# Designing a minibinder against an Archease domain-containing protein

The target was an Archease domain-containing protein.

Target sequence: MSAWLWPTTADVGMRVFANSFPSLLTEAANGMQNYLMSESSARRINSVVRNTGEWRVRSDHRAADAEFLYLAWLDEILYRAEVKRQWYVDGMVKITTDDDGGLTAVAQVSYVNADEIEREIEIKAVTTHRLVVGEVQAGQTLSSPWDDVPAFDGPGWYADVVFDI

Starting minibinder: MSKELILYYEMAKGHIKQANEVIAKIKGDTDEFIKQIAEIEKEVAEALKNKDVEKMKDVRLKAFSLLLKIQEALEEEENQ

Modelled complex:
């Protein structure tokens, strides 16, 4: 044998805070897209033709599972950029509950042609590693195990996710 | 100037630009929309001057909400 595999991991984690779960989805999308987009593309974003549309993202499984909807939402944004050439810029999200209790995000989205956007980095996958969506109550503090991520004083929502890059 | 402030500032400007483009297509009275855009532009300028990221986030949402209302008004007019 003349070849050996070397495990290597290039990940980045994202923690998001918002006052509501629908806003948490918007802040997560804005954070992810800002991470991906080059600074030059960000500065010229208003020189690009802007479109609006309605995007619907459904949790595949079990009733009221906020984590799976959060994952599906971020996956949809990556999918639309790669496949439909629609680069998410901003959104307004409403959550609906289906008859079987599943969650659907219904978003009014502002987007541009993804061919106009230069990426600084590539996300290979949104992973389930450290995937959490939760509420922090008034009078409680969510501590941070990471030096660069602040503690968060409730009330509000938070989410953690790890990107494979 | 923070990257986050710049991001939300550019979002707000983009929504305002698109709102003005849609207004130009409306044949009916747009005076109230124009007044609301002018008010949002003042709020954007103040948030930028104060480097107030949270205010910029709020005002960009106001801009997006107004854009959607203006688009709805145009769509209703065209379906008349």
């Amino acid at each position: 044998m003349s070849a050996w595999l070397w495990p290597t991991t290039a990940d980045v984690g994202m923690r998001v805070f918002a006052n509501s779960f629908p806003s948490l989805l918007t802040e997560a999308a804005n954070g992810m897209q800002n991470y991906l987009m080059s600074e030059s593309s960000a500065r010229r974003i208003n020189s690009v033709v802007r479109n609006t549309g309605e995007w619907r993202v459904r949790s595949d499984h079990r009733a009221a599972d906020a984590e799976f909807l959060y994952l599906a939402w971020l996956d949809e944004i990556l999918y639309r950029a790669e496949v439909k050439r629609q680069w998410y810029v901003d959104g307004m999200v409403k959550i609906t509950t289906d008859d079987d209790g599943g969650l659907t995000a219904v978003a009014q989205v502002s987007y541009v042609n993804a061919d106009e956007i230069e990426r600084e980095i590539e996300i290979k996958a949104v992973t389930t590693h450290r995937l959490v969506v939760g509420e922090v109550q008034a009078g409680q503090t969510l501590s941070s195990p990471w030096d660069d991520v602040p503690a968060f004083d409730g009330p509000g929502w938070y989410a953690d996710v790890v990107f494979d890059i | 100037m923070s990257k986050e402030l710049i991001l939300y500032y550019e979002m707000a400007k983009g929504h305002i630009k698109q709102a003005n483009e849609v207004i130009a297509k409306i044949k009916g009275d747009t005076d109230e929309f124009i007044k609301q855009i002018a008010e949002i532009e003042k709020e954007v300028a103040e948030a930028l001057k104060n480097k107030d990221v949270e205010k910029m986030k709020d005002v960009r949402l106001k801009a997006f909400s107004l854009l959607l209302k203006i688009q709805e008004a145009l769509e209703e007019e065209e379906n008349q």

All structures and binding outcomes here were computed predictions, not experimental measurements.

## 1. E10Q and K13H

Checked in silico, E10Q with K13H looked like a large downgrade. On binder helix 1, Q10 kept a backbone hydrogen bond to target N46 but lost the glutamate's side-chain bond. H13 gained its own bond to N46, while binder L7 left target N34. Neither substitution could be blamed alone, and the starting sequence remained the template.

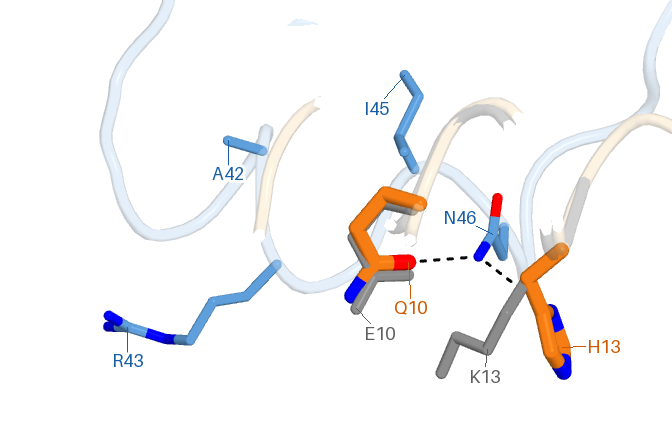
E10Q and K13H beside target A42, R43, I45 and N46, with old side chains gray, new ones orange and target residues blue. The close-ups each come from a single predicted structure, whose polar contacts are dashed; a bond that most other predictions lack is treated as absent in the text.

## 2. E10N and Q18H

For E10N with Q18H, the predicted verdict was a gain. The shorter N10 still hydrogen-bonded to target N46. H18 preserved the glutamine's packing and bond to the backbone of target R50, and also lay against N51. That broader contact may have helped, though the substitutions were not separated. Both entered the template.

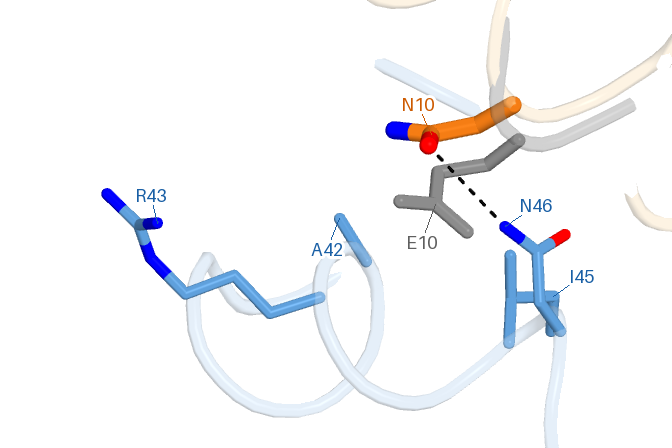
E10N beside target A42, R43, I45 and N46.

## 3. H18E

Modelling H18E gave impaired binding. The glutamate hydrogen-bonded to target T52 but surrendered the histidine's contacts with R50 and N51. A ring apparently suited this strand better than a carboxylate, even though binder K3 and I6 found new contacts elsewhere. The template kept H18.

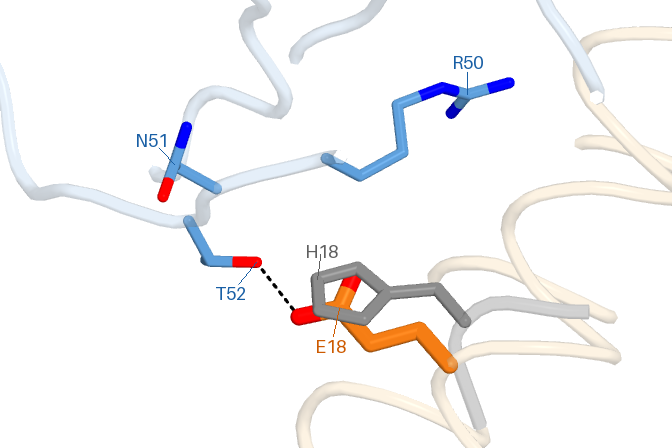
H18E beside target R50, N51 and T52.

## 4. G14P and L68I

As far as predicted binding went, G14P with L68I was strongly detrimental. P14 rested against target N46 and R50 but lost glycine's backbone bond to N46, while I68 on helix 3 added contact with target T52. Binder L7, Y8 and K57 each lost an interaction. Proline, lacking an amide hydrogen, may have distorted helix 1. Neither substitution was kept.

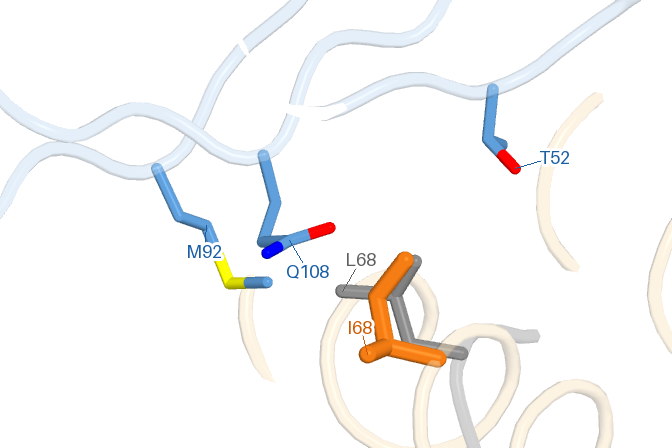
L68I beside target T52, M92 and Q108.

## 5. H15T and K35D

The computed change in binding for H15T with K35D was a large decrease. H15 had packed against and hydrogen-bonded to target D90, whereas the shorter threonine only grazed R50. Binder position 35, on helix 2, made no lasting contact either way, so losing the histidine was the likelier cause. The template stood.

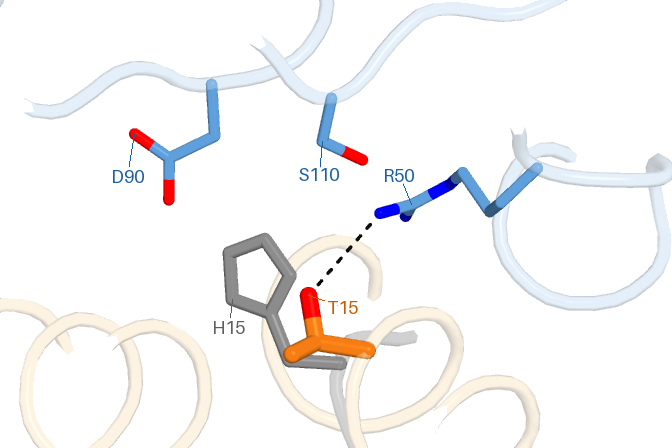
H15T beside target R50, D90 and S110.

## 6. K13L and H18Q

In silico, K13L with H18Q looked like a step down. Leucine, like lysine, merely brushed target N46. The restored glutamine still lay against target R50 but lacked the backbone bond and the N51 contact, again suggesting a preference for histidine here. The design was set aside.

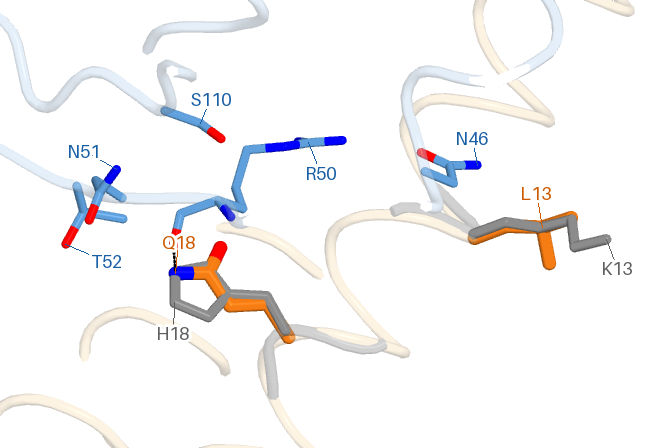
H18Q and K13L with target N46, R50, N51 and T52.

## 7. S65A

The computed verdict on S65A was a gain. Both residues only skimmed target M92 from helix 3, and binder F64 lost its packing against target D90, so the contacts did not explain the result. Alanine's greater helix propensity may have contributed. A65 joined the template.

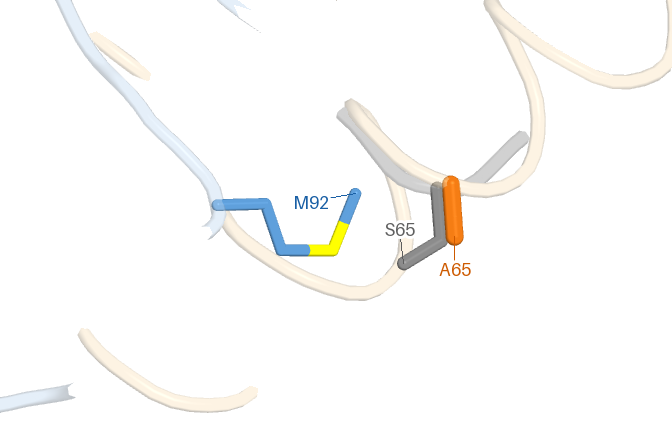
S65A beside target M92.

## 8. K17E and F64Y

The model returned severely impaired binding for K17E with F64Y. Binder position 17 stayed marginal to target N46. Y64 formed hydrogen bonds to the target backbone at Q108, V109 and S110 but stopped packing against V109, and binder H18 lost its bond to R50. Burying a hydroxyl may have cost more than it returned, although the charge reversal could also have mattered. Both were dropped.

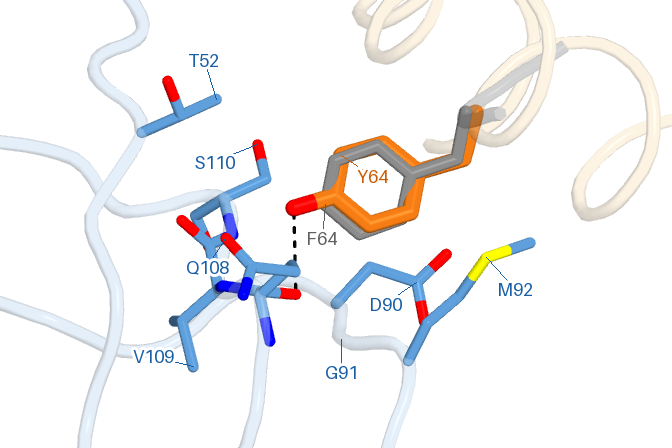
F64Y among target G91, M92, Q108, V109 and S110.

## 9. Y8F and G14K

For predicted binding, Y8F with G14K was highly detrimental. The binder could not be placed reliably, leaving no new contacts to interpret. Y8F removed the hydroxyl that had bonded to target E27, and G14K put a long, charged side chain where glycine had sat close to target N46 and R50. Either could have upset docking, and neither was retained.

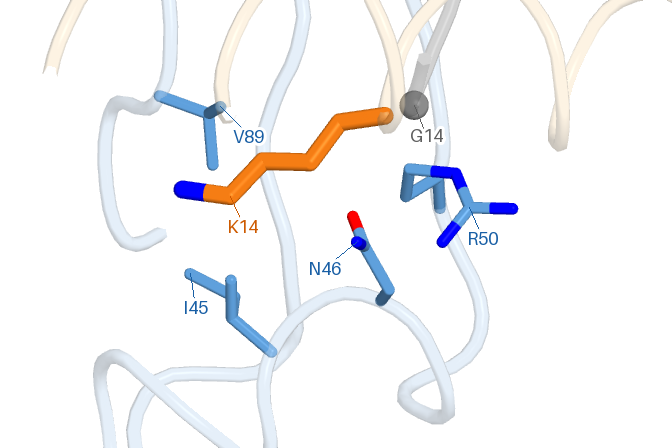
G14K with target I45, N46, R50 and V89.

## 10. N10Q and G14M

With N10Q and G14M, computed binding decreased sharply. Q10 lost the backbone bond to target N46. M14 made one and reached target R50 and V89, but binder H18 lost its bond to R50, and binder K17 came near that arginine's like charge. Bulk at position 14 perhaps shifted the helix. The template was unchanged.

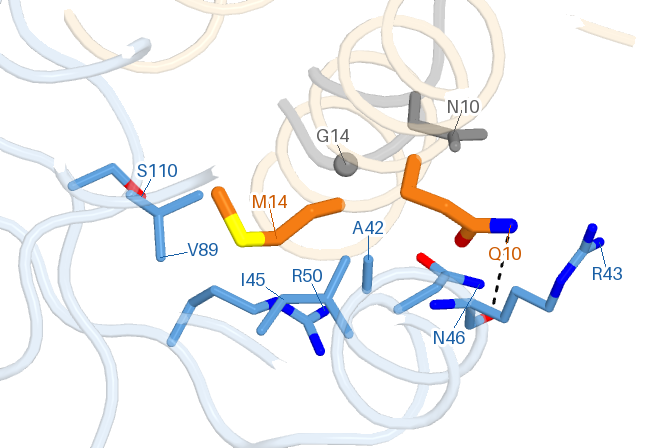
G14M and N10Q with target R43, I45, N46, R50 and V89.

## 11. H18L and Q71H

Checked computationally, H18L with Q71H looked like a major downgrade. Leucine retained packing against target R50 but lost the backbone bond and N51. On helix 3, H71 bonded to target T52 without the glutamine's packing. New hydrogen bonds from helix 1 to target A42 and N46 apparently did not compensate, and the pair was discarded.

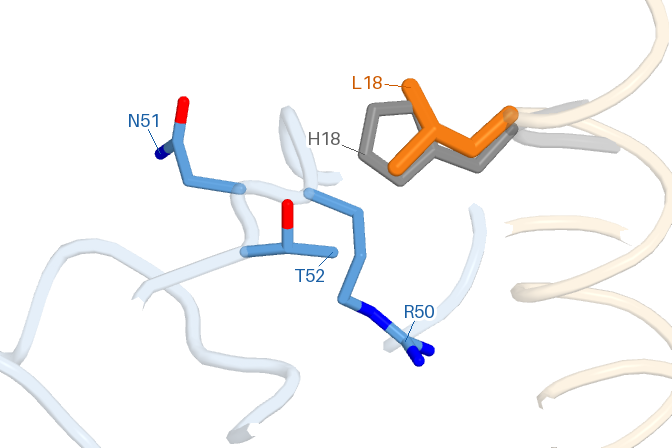
H18L beside target R50, N51 and T52.

## 12. E4D and R60L

For E4D with R60L, the predicted verdict was a heavy loss, with no trustworthy docking arrangement. Binder E4 had made no persistent contact, whereas R60 had formed a salt bridge with target D90. Removing that charge partner was the more plausible cause. The template kept E4 and R60.

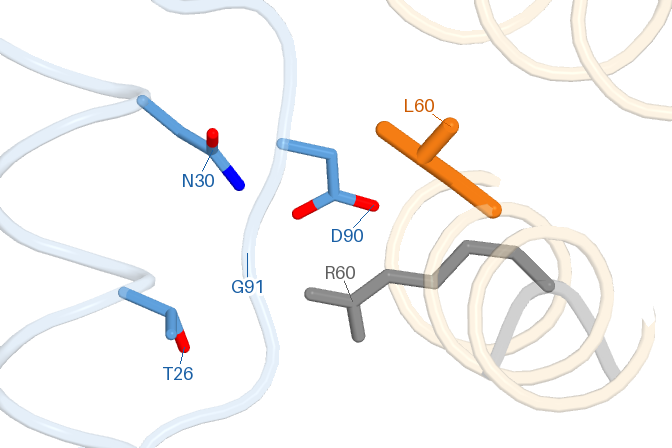
R60L with target T26, N30, D90 and G91.

## 13. M11I and K13L

Modelling M11I with K13L gave improved binding. Methionine had leaned on target N30; the branched isoleucine instead packed against V89 and D90 and made a backbone hydrogen bond to R50. L13 settled against target N46, and binder K3 engaged target N34 and M37, although binder N10 and H18 each lost a hydrogen bond. K13L had also appeared in a poorer design, which hinted at a role for I11 without isolating it. Both entered the template.

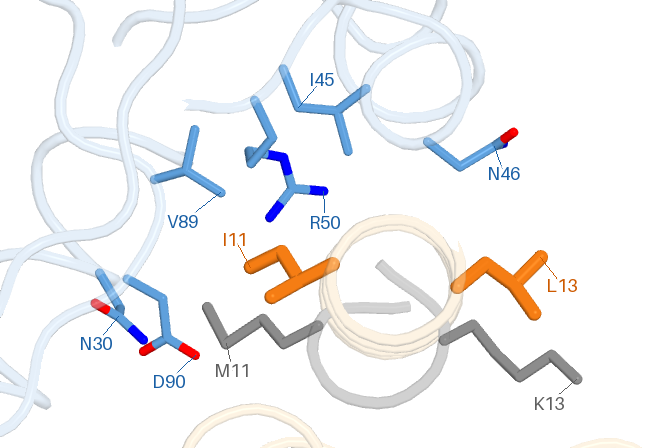
M11I and K13L with target N30, N46, R50, V89 and D90.

## 14. K3R

As far as modelled binding went, K3R was essentially neutral. Arginine kept the lysine's bonds to the backbone of target N34 and M37, adding another bond to N34 and packing against E39, while binder L7 and N10 slipped off target A42. Either long, cationic side chain seemed to serve, and K3 stayed.

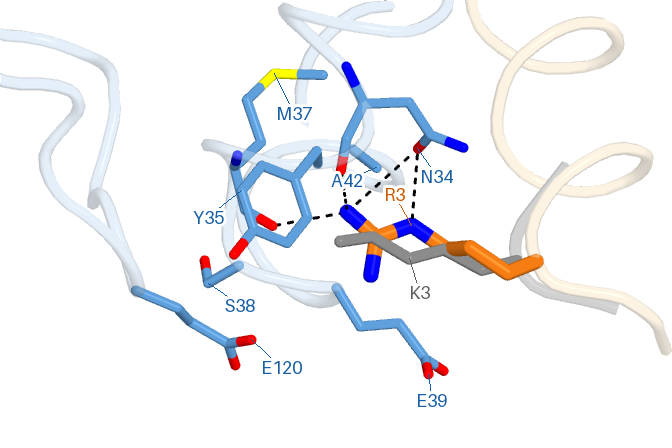
K3R beside target N34, M37 and E39.

## 15. I6K and F64Y

The predicted change for I6K with F64Y was a large decrease in binding. I6 had covered target E39, A42 and R43; lysine scarcely reached E39, and binder K3 lost its hold on N34 and M37. Y64 again traded some packing for bonds to the target backbone. Tyrosine had now featured in two much poorer designs, though never alone. Neither substitution was adopted.

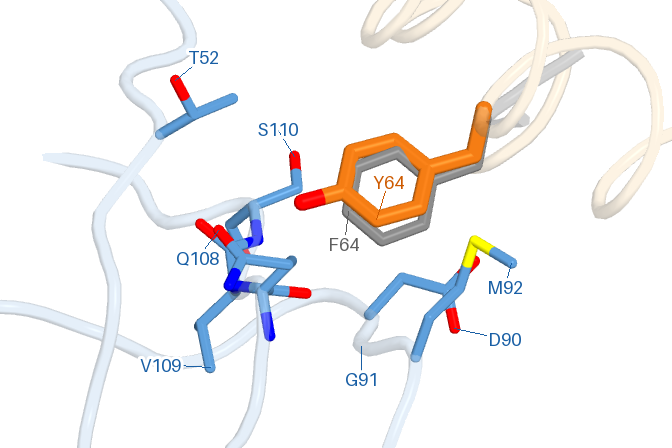
F64Y among target D90, G91, M92, Q108, V109 and S110.

## 16. I6Y and L67F

In silico, I6Y with L67F looked like a downgrade. F67 gained packing against target R50 and T52, but Y6 made no stable contact, and binder K3 and N10 lost packing too. The target surface around A42 seemed to suit a compact aliphatic residue better than a large ring. The template stood.

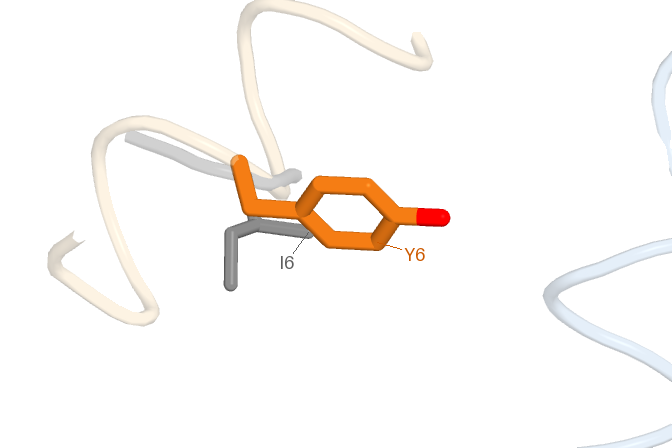
I6Y, with the old binder laid onto the new pose and no target residue near enough to draw.

## 17. L7Q and L61W

The computed verdict on L7Q with L61W was roughly neutral. Q7 stayed against target N34 and bonded to the backbone of N30, while W61 rested on target M92 as leucine had. Binder I11 lost its bond to R50 and F64 its contact with Q108, so gains and losses may have cancelled. Neither was carried forward.

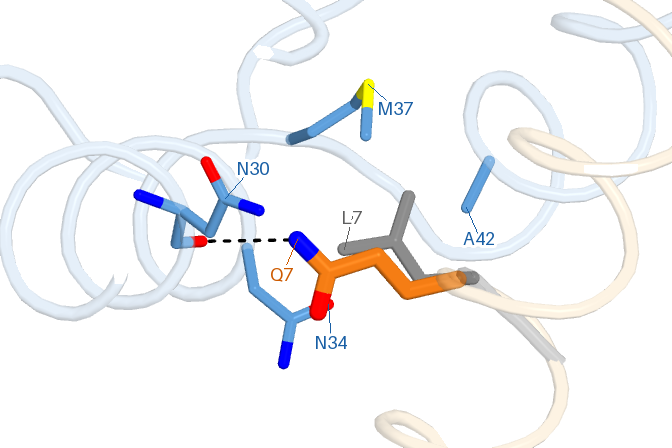
L7Q beside target N30, N34, M37 and A42.

## The final design

Design 13 was the best overall, carrying E10N, M11I, K13L, Q18H and S65A. It was predicted to bind far better than the start, with a confidently modelled interface.

Final sequence: MSKELILYYNIALGHIKHANEVIAKIKGDTDEFIKQIAEIEKEVAEALKNKDVEKMKDVRLKAFALLLKIQEALEEEENQ

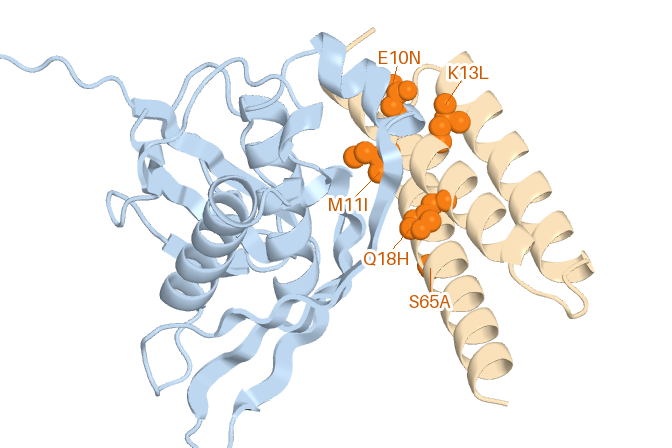
The final complex, with the target pale blue, the binder pale orange and side chains differing from the start as orange spheres.

## What this target wants from a binder

The predictions favored an interface carried by binder helices 1 and 3. Along helix 1, they favored lysine or arginine at 3 for the backbone of target N34 and M37, and isoleucine at 6 against E39, A42 and R43. Binder Y8 and N10 supplied hydrogen bonds to target N30 and N46, with aliphatic I11 against V89 and D90 and L13 against N46. Histidines at 15 and 18 suited target D90 and the R50–N51 strand, respectively.

On helix 3, the favored design paired K57 and R60 with target E27 and D90, laid F64 across target D90–M92 and Q108–S110, and placed L68 on Q108 and Q71 on T52. Alanine was preferred to serine at 65, while binder positions 7 and 61 tolerated a joint change.

The predictions argued against glutamate at binder position 18. Less directly, because these came in pairs, they disfavored proline or long side chains at 14, lysine or tyrosine at 6, glutamine at 10, tyrosine at 64, and losing H15, H18 or R60. Extra hydrogen bonds did not reliably improve predicted binding when existing packing was lost.